The antibiotic-recognition domain of a TipAS protein from Actinomycetota presents a mixed chemical problem: aromatic and aliphatic side chains, spread over several helices, lie among charged and polar ones. A binder has to cover the greasy surface without stranding charges away from water. The starting design is a three-helix minibinder of 65 residues. All structures and outcomes here are computed, and no experiment backs them.

Target sequence: MTDSFDAADHEPEARQRWGDTDEYRESARRTAAYTKADWAQIGREADEINQSFLELMARGTPAGETTATVDRHRDHISKWFYECTPEIHAGLGQMYIEDARFTENIDKAGVGLARYMADAIAARYRD

Starting binder: SDDEFEKFMEILERFQEENEGSSAEELIEGFFRLFDELEENGLGSMMQILYPQFAMVRFRERKRR

The predicted pose of the binder on its target:
Amino acid sequence: MTDSFDAADHEPEARQRWGDTDEYRESARRTAAYTKADWAQIGREADEINQSFLELMARGTPAGETTATVDRHRDHISKWFYECTPEIHAGLGQMYIEDARFTENIDKAGVGLARYMADAIAARYRD
Amino acid sequence: SDDEFEKFMEILERFQEENEGSSAEELIEGFFRLFDELEENGLGSMMQILYPQFAMVRFRERKRR
């Protein structure tokens, strides 16, 4: 195998090198250059998005009426970590409730948050 | 604080270095240990910024099966 086999970077035919870790590895590549200031901004944005979901939950807002917050969640991920397409975003929402380890960690911020986020994201992409 | 973000970056960089060649399954196992380490260092609130990366590893691993 040669160093010219750099298809993971930019070529569609190189997908055999991509796998279950592509988004993680793109995130690792991007974050290698991030500063403390970058992480502080990432954290503030994440906190604001979480608080928006928690406020919507507390008010009893139906999960299908949360488009603005769901879009901020997706845009935040795309901004900092990897291109978060609607299909990828829907997959993330599913995993937040299909793996108890994610559910339990997310729910530390508020009981039921993972389910609410998953329902909100799923509703965003129905149709 | 600056101290918290410096510690977070150290922990994350170590995790990333240790897992350069890791499989999806190894990453998933390591991720939850990383979460434990962050909590032990008072950085539990920072776990949320890592969820999208590791949940996607888990999602793709399950779809492959």

Binder helix 1 lies against target W39, helix 2 reaches target Y24 and F102, and helix 3 runs past target Y82 and M95. Each trial makes two binder mutations in the parent, the best design so far.

## Trial 1: F8V and S22Y

Predicted affinity following F8V and S22Y decreases sharply relative to the parent. The small valine loses the contact that F8 makes with target W39. In the loop, Y22 only grazes target W18, and the backbone hydrogen bond to target R25 disappears. The whole binder also shifts, so the loss cannot be assigned to either site.

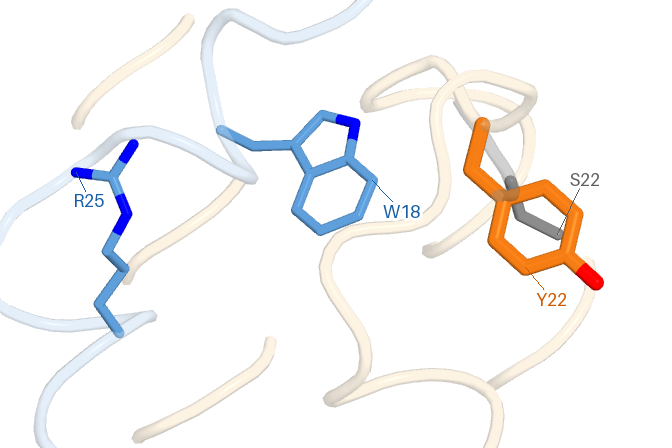
S22Y near target W18 and R25, with the old side chain gray, the new one orange and target residues blue. Each close-up shows one of several predicted models, with close polar atoms joined by dashes; the description keeps to bonds found in a majority of the models.

## Trial 2: F54R and R60I

Carrying F54R and R60I, the binder is predicted to attach far less firmly. R54 gains a salt bridge to target D99 and still touches F102, but leaves Y24. I60 trades the salt bridge to target E23 for packing on W18 and Y24, and the binder moves. Putting charge into an aromatic patch while removing it beside acids plausibly mismatches both sites.

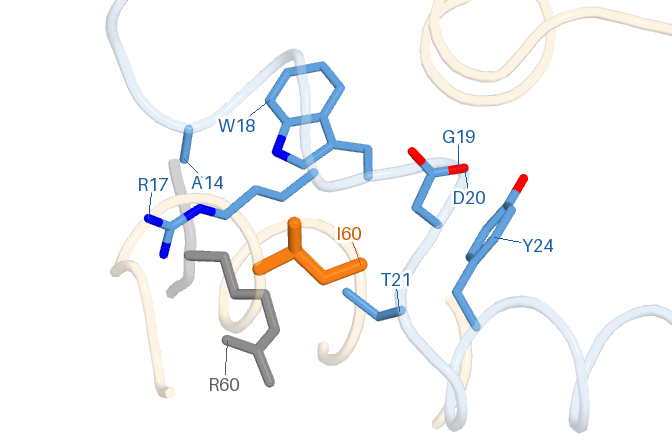
R60I with target W18, D20, T21 and Y24.

## Trial 3: E6R and Q48N

For the E6R and Q48N variant, computed binding strength shrinks. E6 pairs with target K36, whereas R6 has the same charge as that lysine and finds no lasting partner. The shorter N48 keeps a hydrogen bond to target N50 but loses D47 and A46. Either change could contribute.

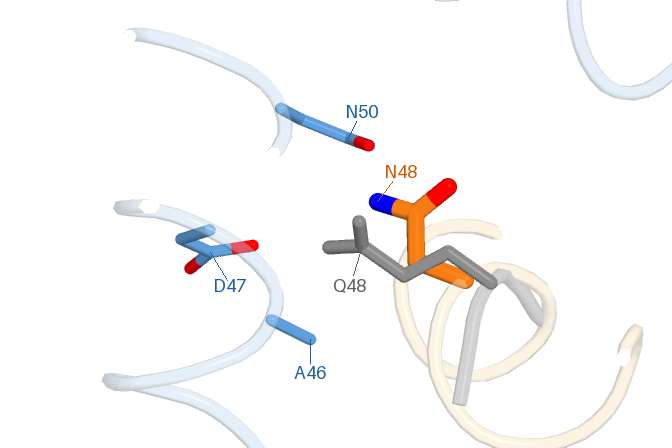
Q48N with target A46, D47 and N50.

## Trial 4: I49L and F59W

Modelled affinity increases with I49L and F59W, and this variant becomes the parent. L49 stays on target W39 and I42 while releasing G43. W59 keeps the packing on target G91 and M95, and adds a hydrogen bond to Q94. A broad indole may suit the space left by a glycine, though the gain belongs to the pair.

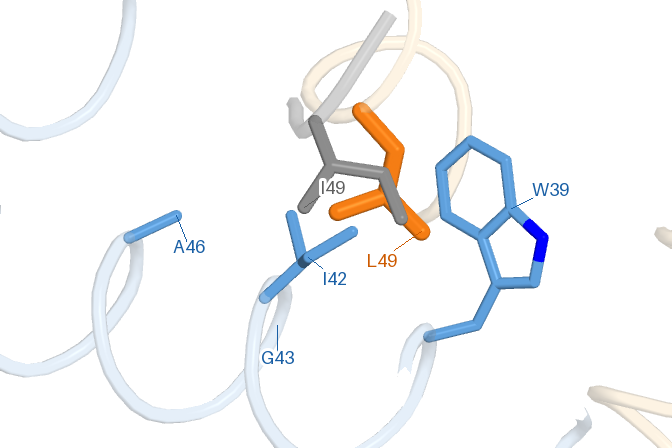
I49L with target W39, I42, G43 and A46.

## Trial 5: L27M and F35Y

With L27M and F35Y, the binder is expected to hold much less firmly. M27 keeps target Y24 but exchanges T21 for W18, and Y35 moves from target F102 to N105. Binder M9 and F15 also lose contacts. Both positions are in helix 2, so a more flexible chain and an added hydroxyl may disturb how the helices sit.

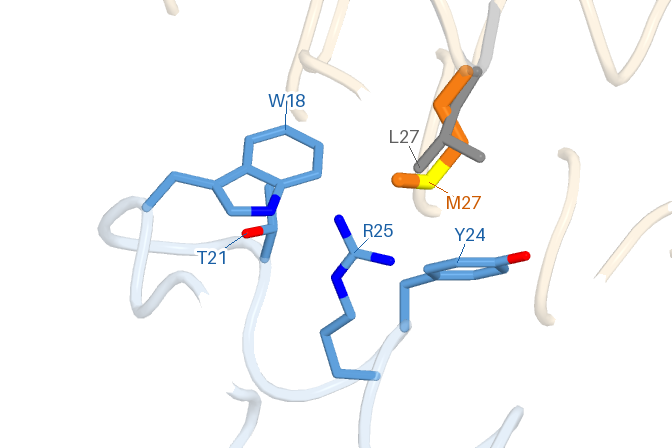
L27M with target W18, T21, Y24 and R25.

## Trial 6: E6F and L49M

Predicted binding strength persists for E6F and L49M, and the parent stays. F6 packs on target K36, which E6 only brushes in this parent. M49 covers target W39 and I42 as leucine does, and adds G43. The patch appears to accept more than one aliphatic shape.

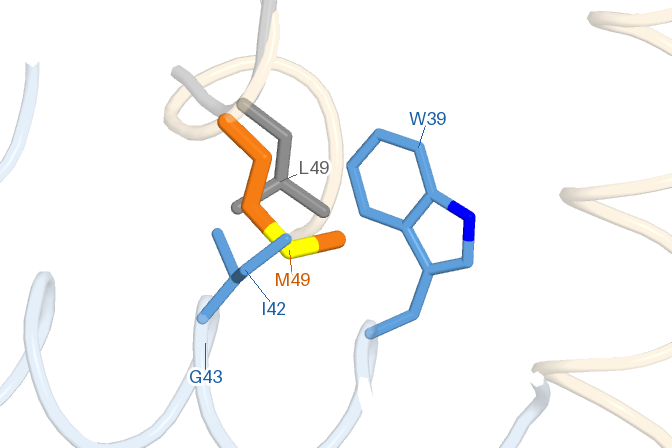
L49M with target W39, I42 and G43.

## Trial 7: P52N and R58H

Computed affinity is maintained following P52N and R58H, which are not kept. N52 retains target I77 and the backbone hydrogen bond to Y82, loses F81, and gains L92 and a hydrogen bond to Y96. H58 stays on target M95, adds F102, and replaces the salt bridge to D99 with a hydrogen bond. Preserving these polar links may explain the tolerance.

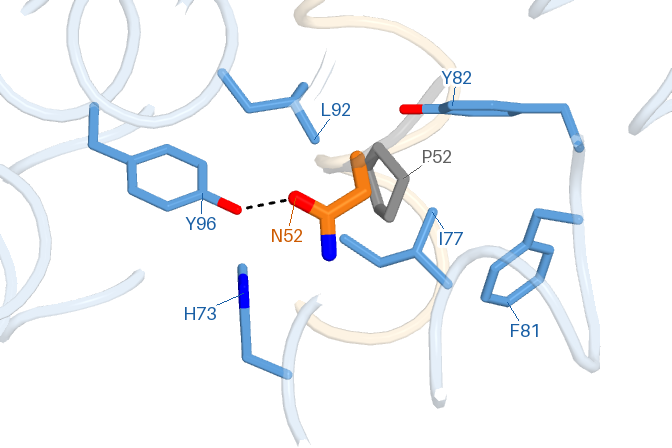
P52N with target I77, F81, Y82, L92 and Y96.

## Trial 8: E39V and P52R

Carrying E39V and P52R, the binder attaches less firmly in the prediction. V39 forfeits the salt bridge to target K108. R52 keeps target I77, F81 and the backbone bond to Y82, but brings a long, charged chain into largely nonpolar surroundings. That may be harder to accommodate than proline or asparagine, though the two mutations are not separated.

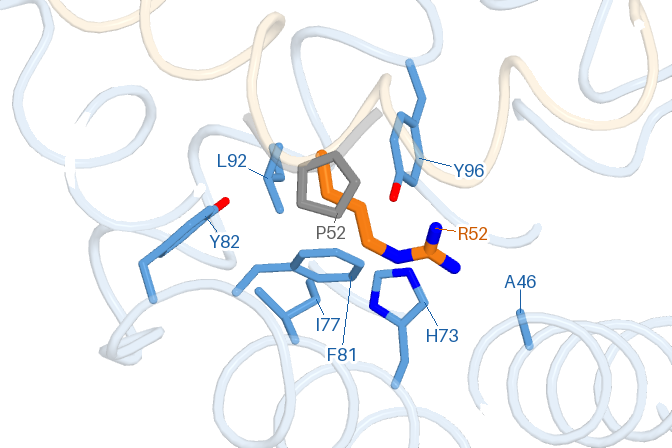
P52R with target I77, F81, Y82, L92 and Y96.

## Trial 9: Q16L and A24V

For Q16L and A24V, predicted binding strength grows, and both mutations pass into the new parent. L16 gives up a hydrogen bond to target T31 and packs on A32 as well as A28, a reasonable nonpolar match for two alanines. Binder V24 touches target D20, as alanine did. Binder F31 and M56 now reach target Y24, so the benefit may be spread across the interface, even as binder E39 loses its salt bridge.

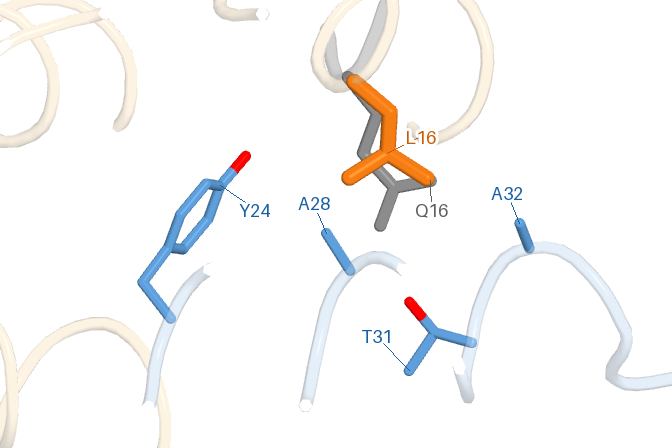
Q16L with target Y24, A28, T31 and A32.

## Trial 10: F54I and M56L

Modelled affinity decreases after F54I and M56L. I54 still touches target F102, but without an aromatic face. L56 keeps target E23, Y24 and Y82 and loses L92, while binder F15 leaves target Y24. These branched chains probably fill the space less well than the ring and the long methionine.

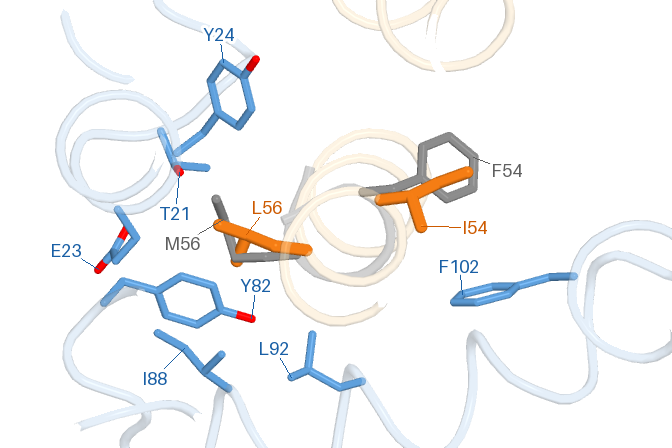
M56L and F54I with target E23, Y24, Y82, L92 and F102.

## Trial 11: M47I and R62K

The binder is expected to attach about as firmly with M47I and R62K, so the parent stands. Either residue at 47 only skims target N105. K62 keeps the packing on target M95 without the salt bridge to E98, suggesting that this ion pair adds little.

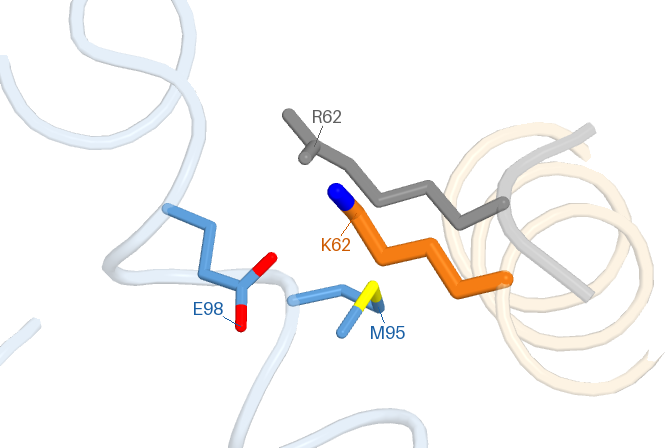
R62K with target M95 and E98.

## Trial 12: M47I and Q48S

Computed binding strength persists for M47I and Q48S, and neither is kept. I47 has no lasting contact with the target, and S48 loses the hydrogen bond to target D47. In this parent, both positions seem peripheral.

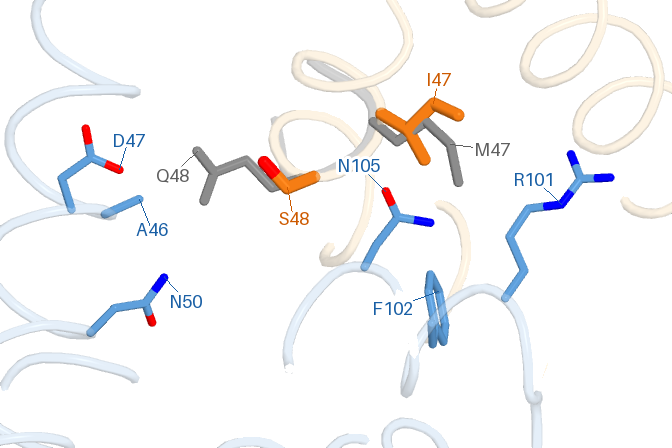
Q48S and M47I with target D47, N50 and N105.

## Trial 13: Q48S and R58F

Predicted affinity falls steeply following Q48S and R58F. S48 again loses target D47. F58 packs on target M95, D99 and F102, but cannot form arginine's salt bridge to D99, and binder D36 loses its bridge to target R101. Since Q48S is tolerated in trial 12, R58F is the likelier cause. Arginine and histidine can both hydrogen-bond to the carboxylate, whereas phenylalanine covers it with nothing to offer in return.

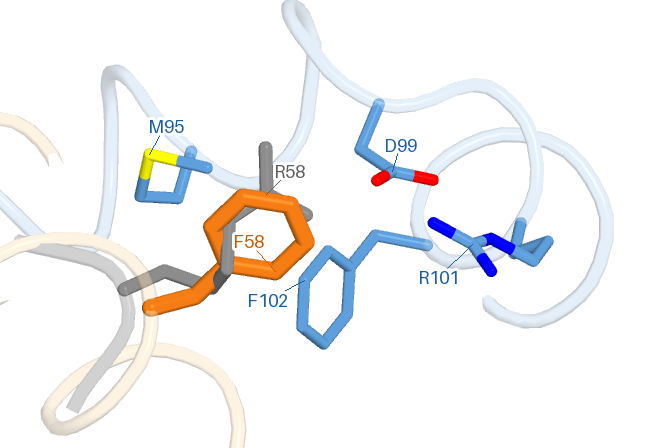
R58F with target M95, D99, R101 and F102.

## Trial 14: Y51F and R64I

Carrying Y51F and R64I, the binder is modelled to hold with about equal firmness, leaving the parent in place. F51 packs on target F102, N105 and I106 just as tyrosine does, so the hydroxyl looks dispensable. I64 still touches target D20, and losing the salt bridge there has no evident net cost.

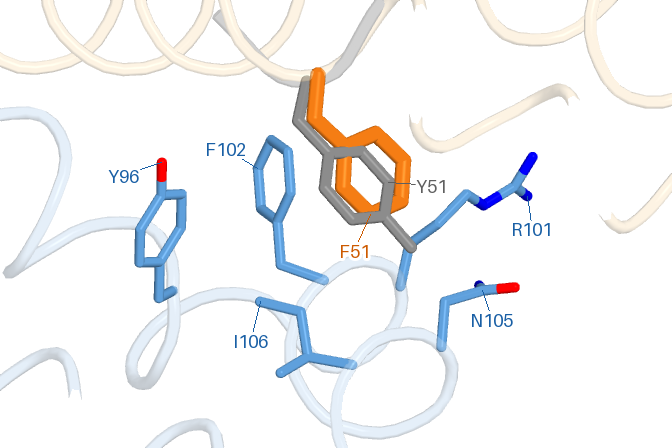
Y51F with target F102, N105 and I106.

## Trial 15: F5M and F8Y

For F5M and F8Y, predicted binding strength holds level, and the parent is retained. M5 keeps target K36 and W39 but loses A40. Y8 preserves the contact with target W39 that valine lost. Binder R58 also loses its salt bridge, a caution against treating that ion pair as essential.

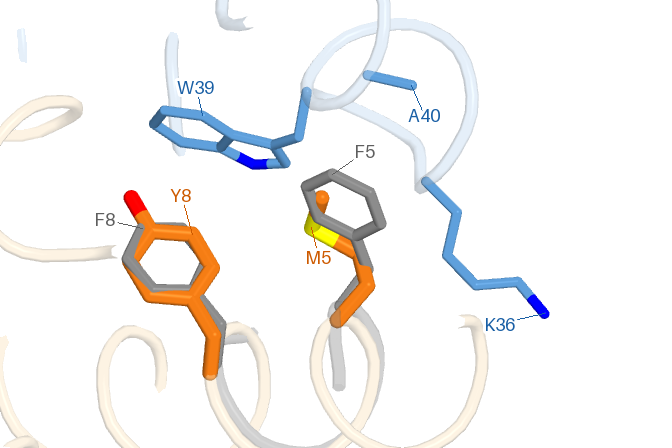
F5M and F8Y with target K36, W39 and A40.

## Trial 16: V24H and W59Y

Computed affinity is maintained with V24H and W59Y, which are not carried forward. Binder H24 moves from target D20 to T21. Y59 keeps target I88 and G91, but gives up E87 and M95, both touched by tryptophan in this parent. New contacts from binder F32 and E39 may compensate for the smaller ring.

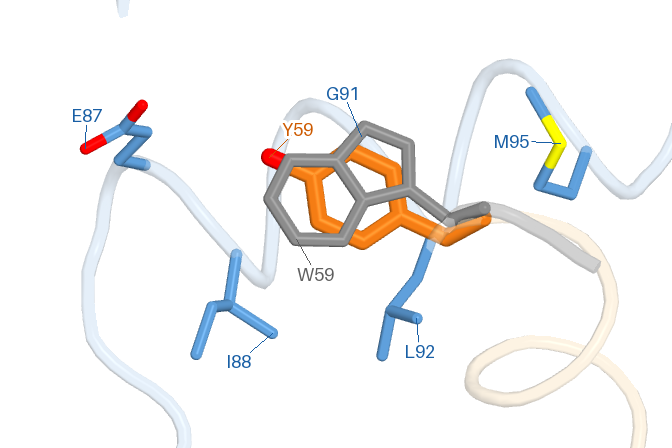
W59Y with target E87, I88, G91 and M95.

## Trial 17: E39Q and R62L

With E39Q and R62L, the binder is expected to attach about as firmly, and the parent stays. Neither residue at binder position 39 holds a steady contact. L62 packs on target M95 without bridging to E98, which agrees with the lysine result.

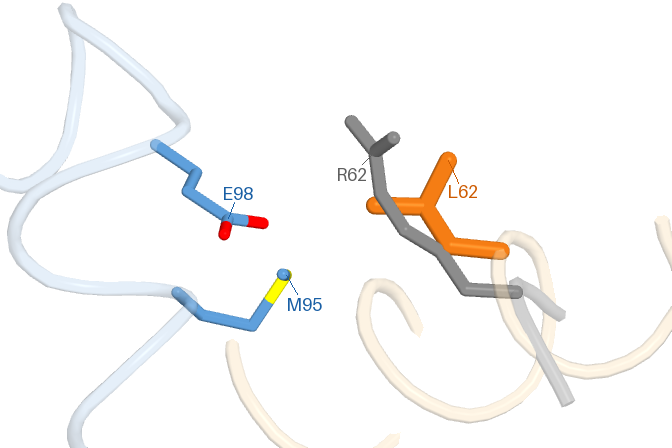
R62L with target M95 and E98.

## Trial 18: Q48L and Y51L

Modelled binding strength persists for Q48L and Y51L, and neither is adopted. L48 trades the hydrogen bond to target D47 for packing on N105. L51 keeps target F102 and I106 and exchanges N105 for Y96. Nonpolar bulk seems sufficient at 51, even without a ring.

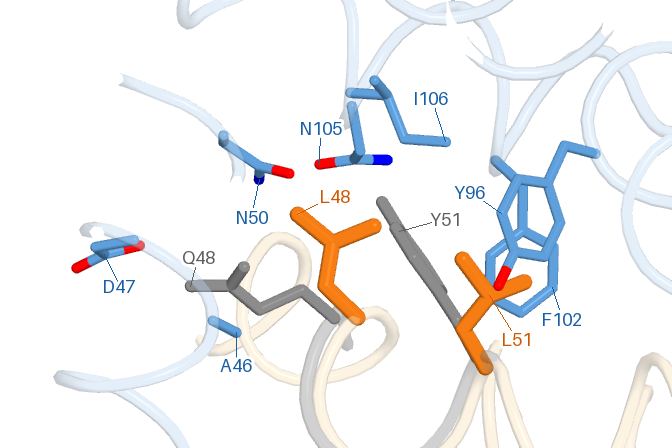
Y51L and Q48L with target D47, Y96, F102, N105 and I106.

## The final design

The best design is the trial 9 variant, carrying Q16L, A24V, I49L and F59W. It is predicted to bind far more strongly than the start, with a confidently modelled interface.

Final binder: SDDEFEKFMEILERFLEENEGSSVEELIEGFFRLFDELEENGLGSMMQLLYPQFAMVRWRERKRR

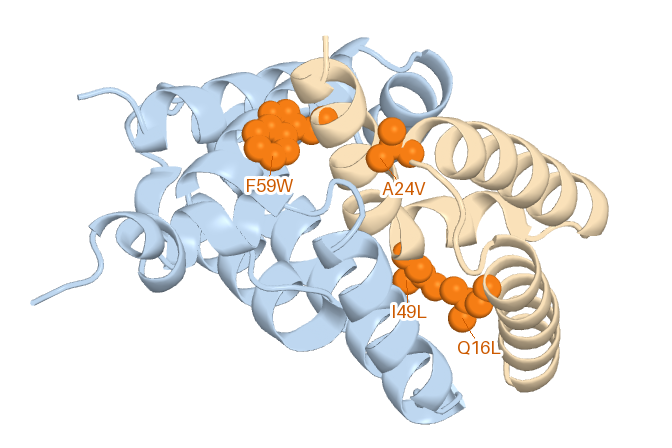
The final complex, with the target pale blue, the binder pale orange and side chains that differ from the start as orange spheres.

## What this target wants

The predictions favor broad nonpolar coverage. Binder F5, F8, M9, L12 and L49 surround target W39, with an aromatic ring preferred at 8 and methionine tolerated at 5 and 49. Binder F15, L27, F31, M56 and V57 gather on target Y24, and L16 covers target A28 and A32. In helix 3, the models favor a sizeable nonpolar residue at 51 and phenylalanine at 54 against target F102, proline or asparagine at 52 beside target Y82, methionine at 56 reaching target L92, and a large aromatic at 59 over target G91.

Polar needs appear selective. Position 58 is best given a hydrogen-bond donor for target D99, and R60 is worth keeping beside target E23. The salt bridges from 62 and 64 look optional, and 47 is permissive.

The predictions argue most directly against phenylalanine at 58. They also discourage arginine at 6, 52 or 54, valine at 8, tyrosine at 22 or 35, methionine at 27, isoleucine at 54 or 60, and leucine at 56, although each was tested only alongside another mutation and may not be the cause of the loss.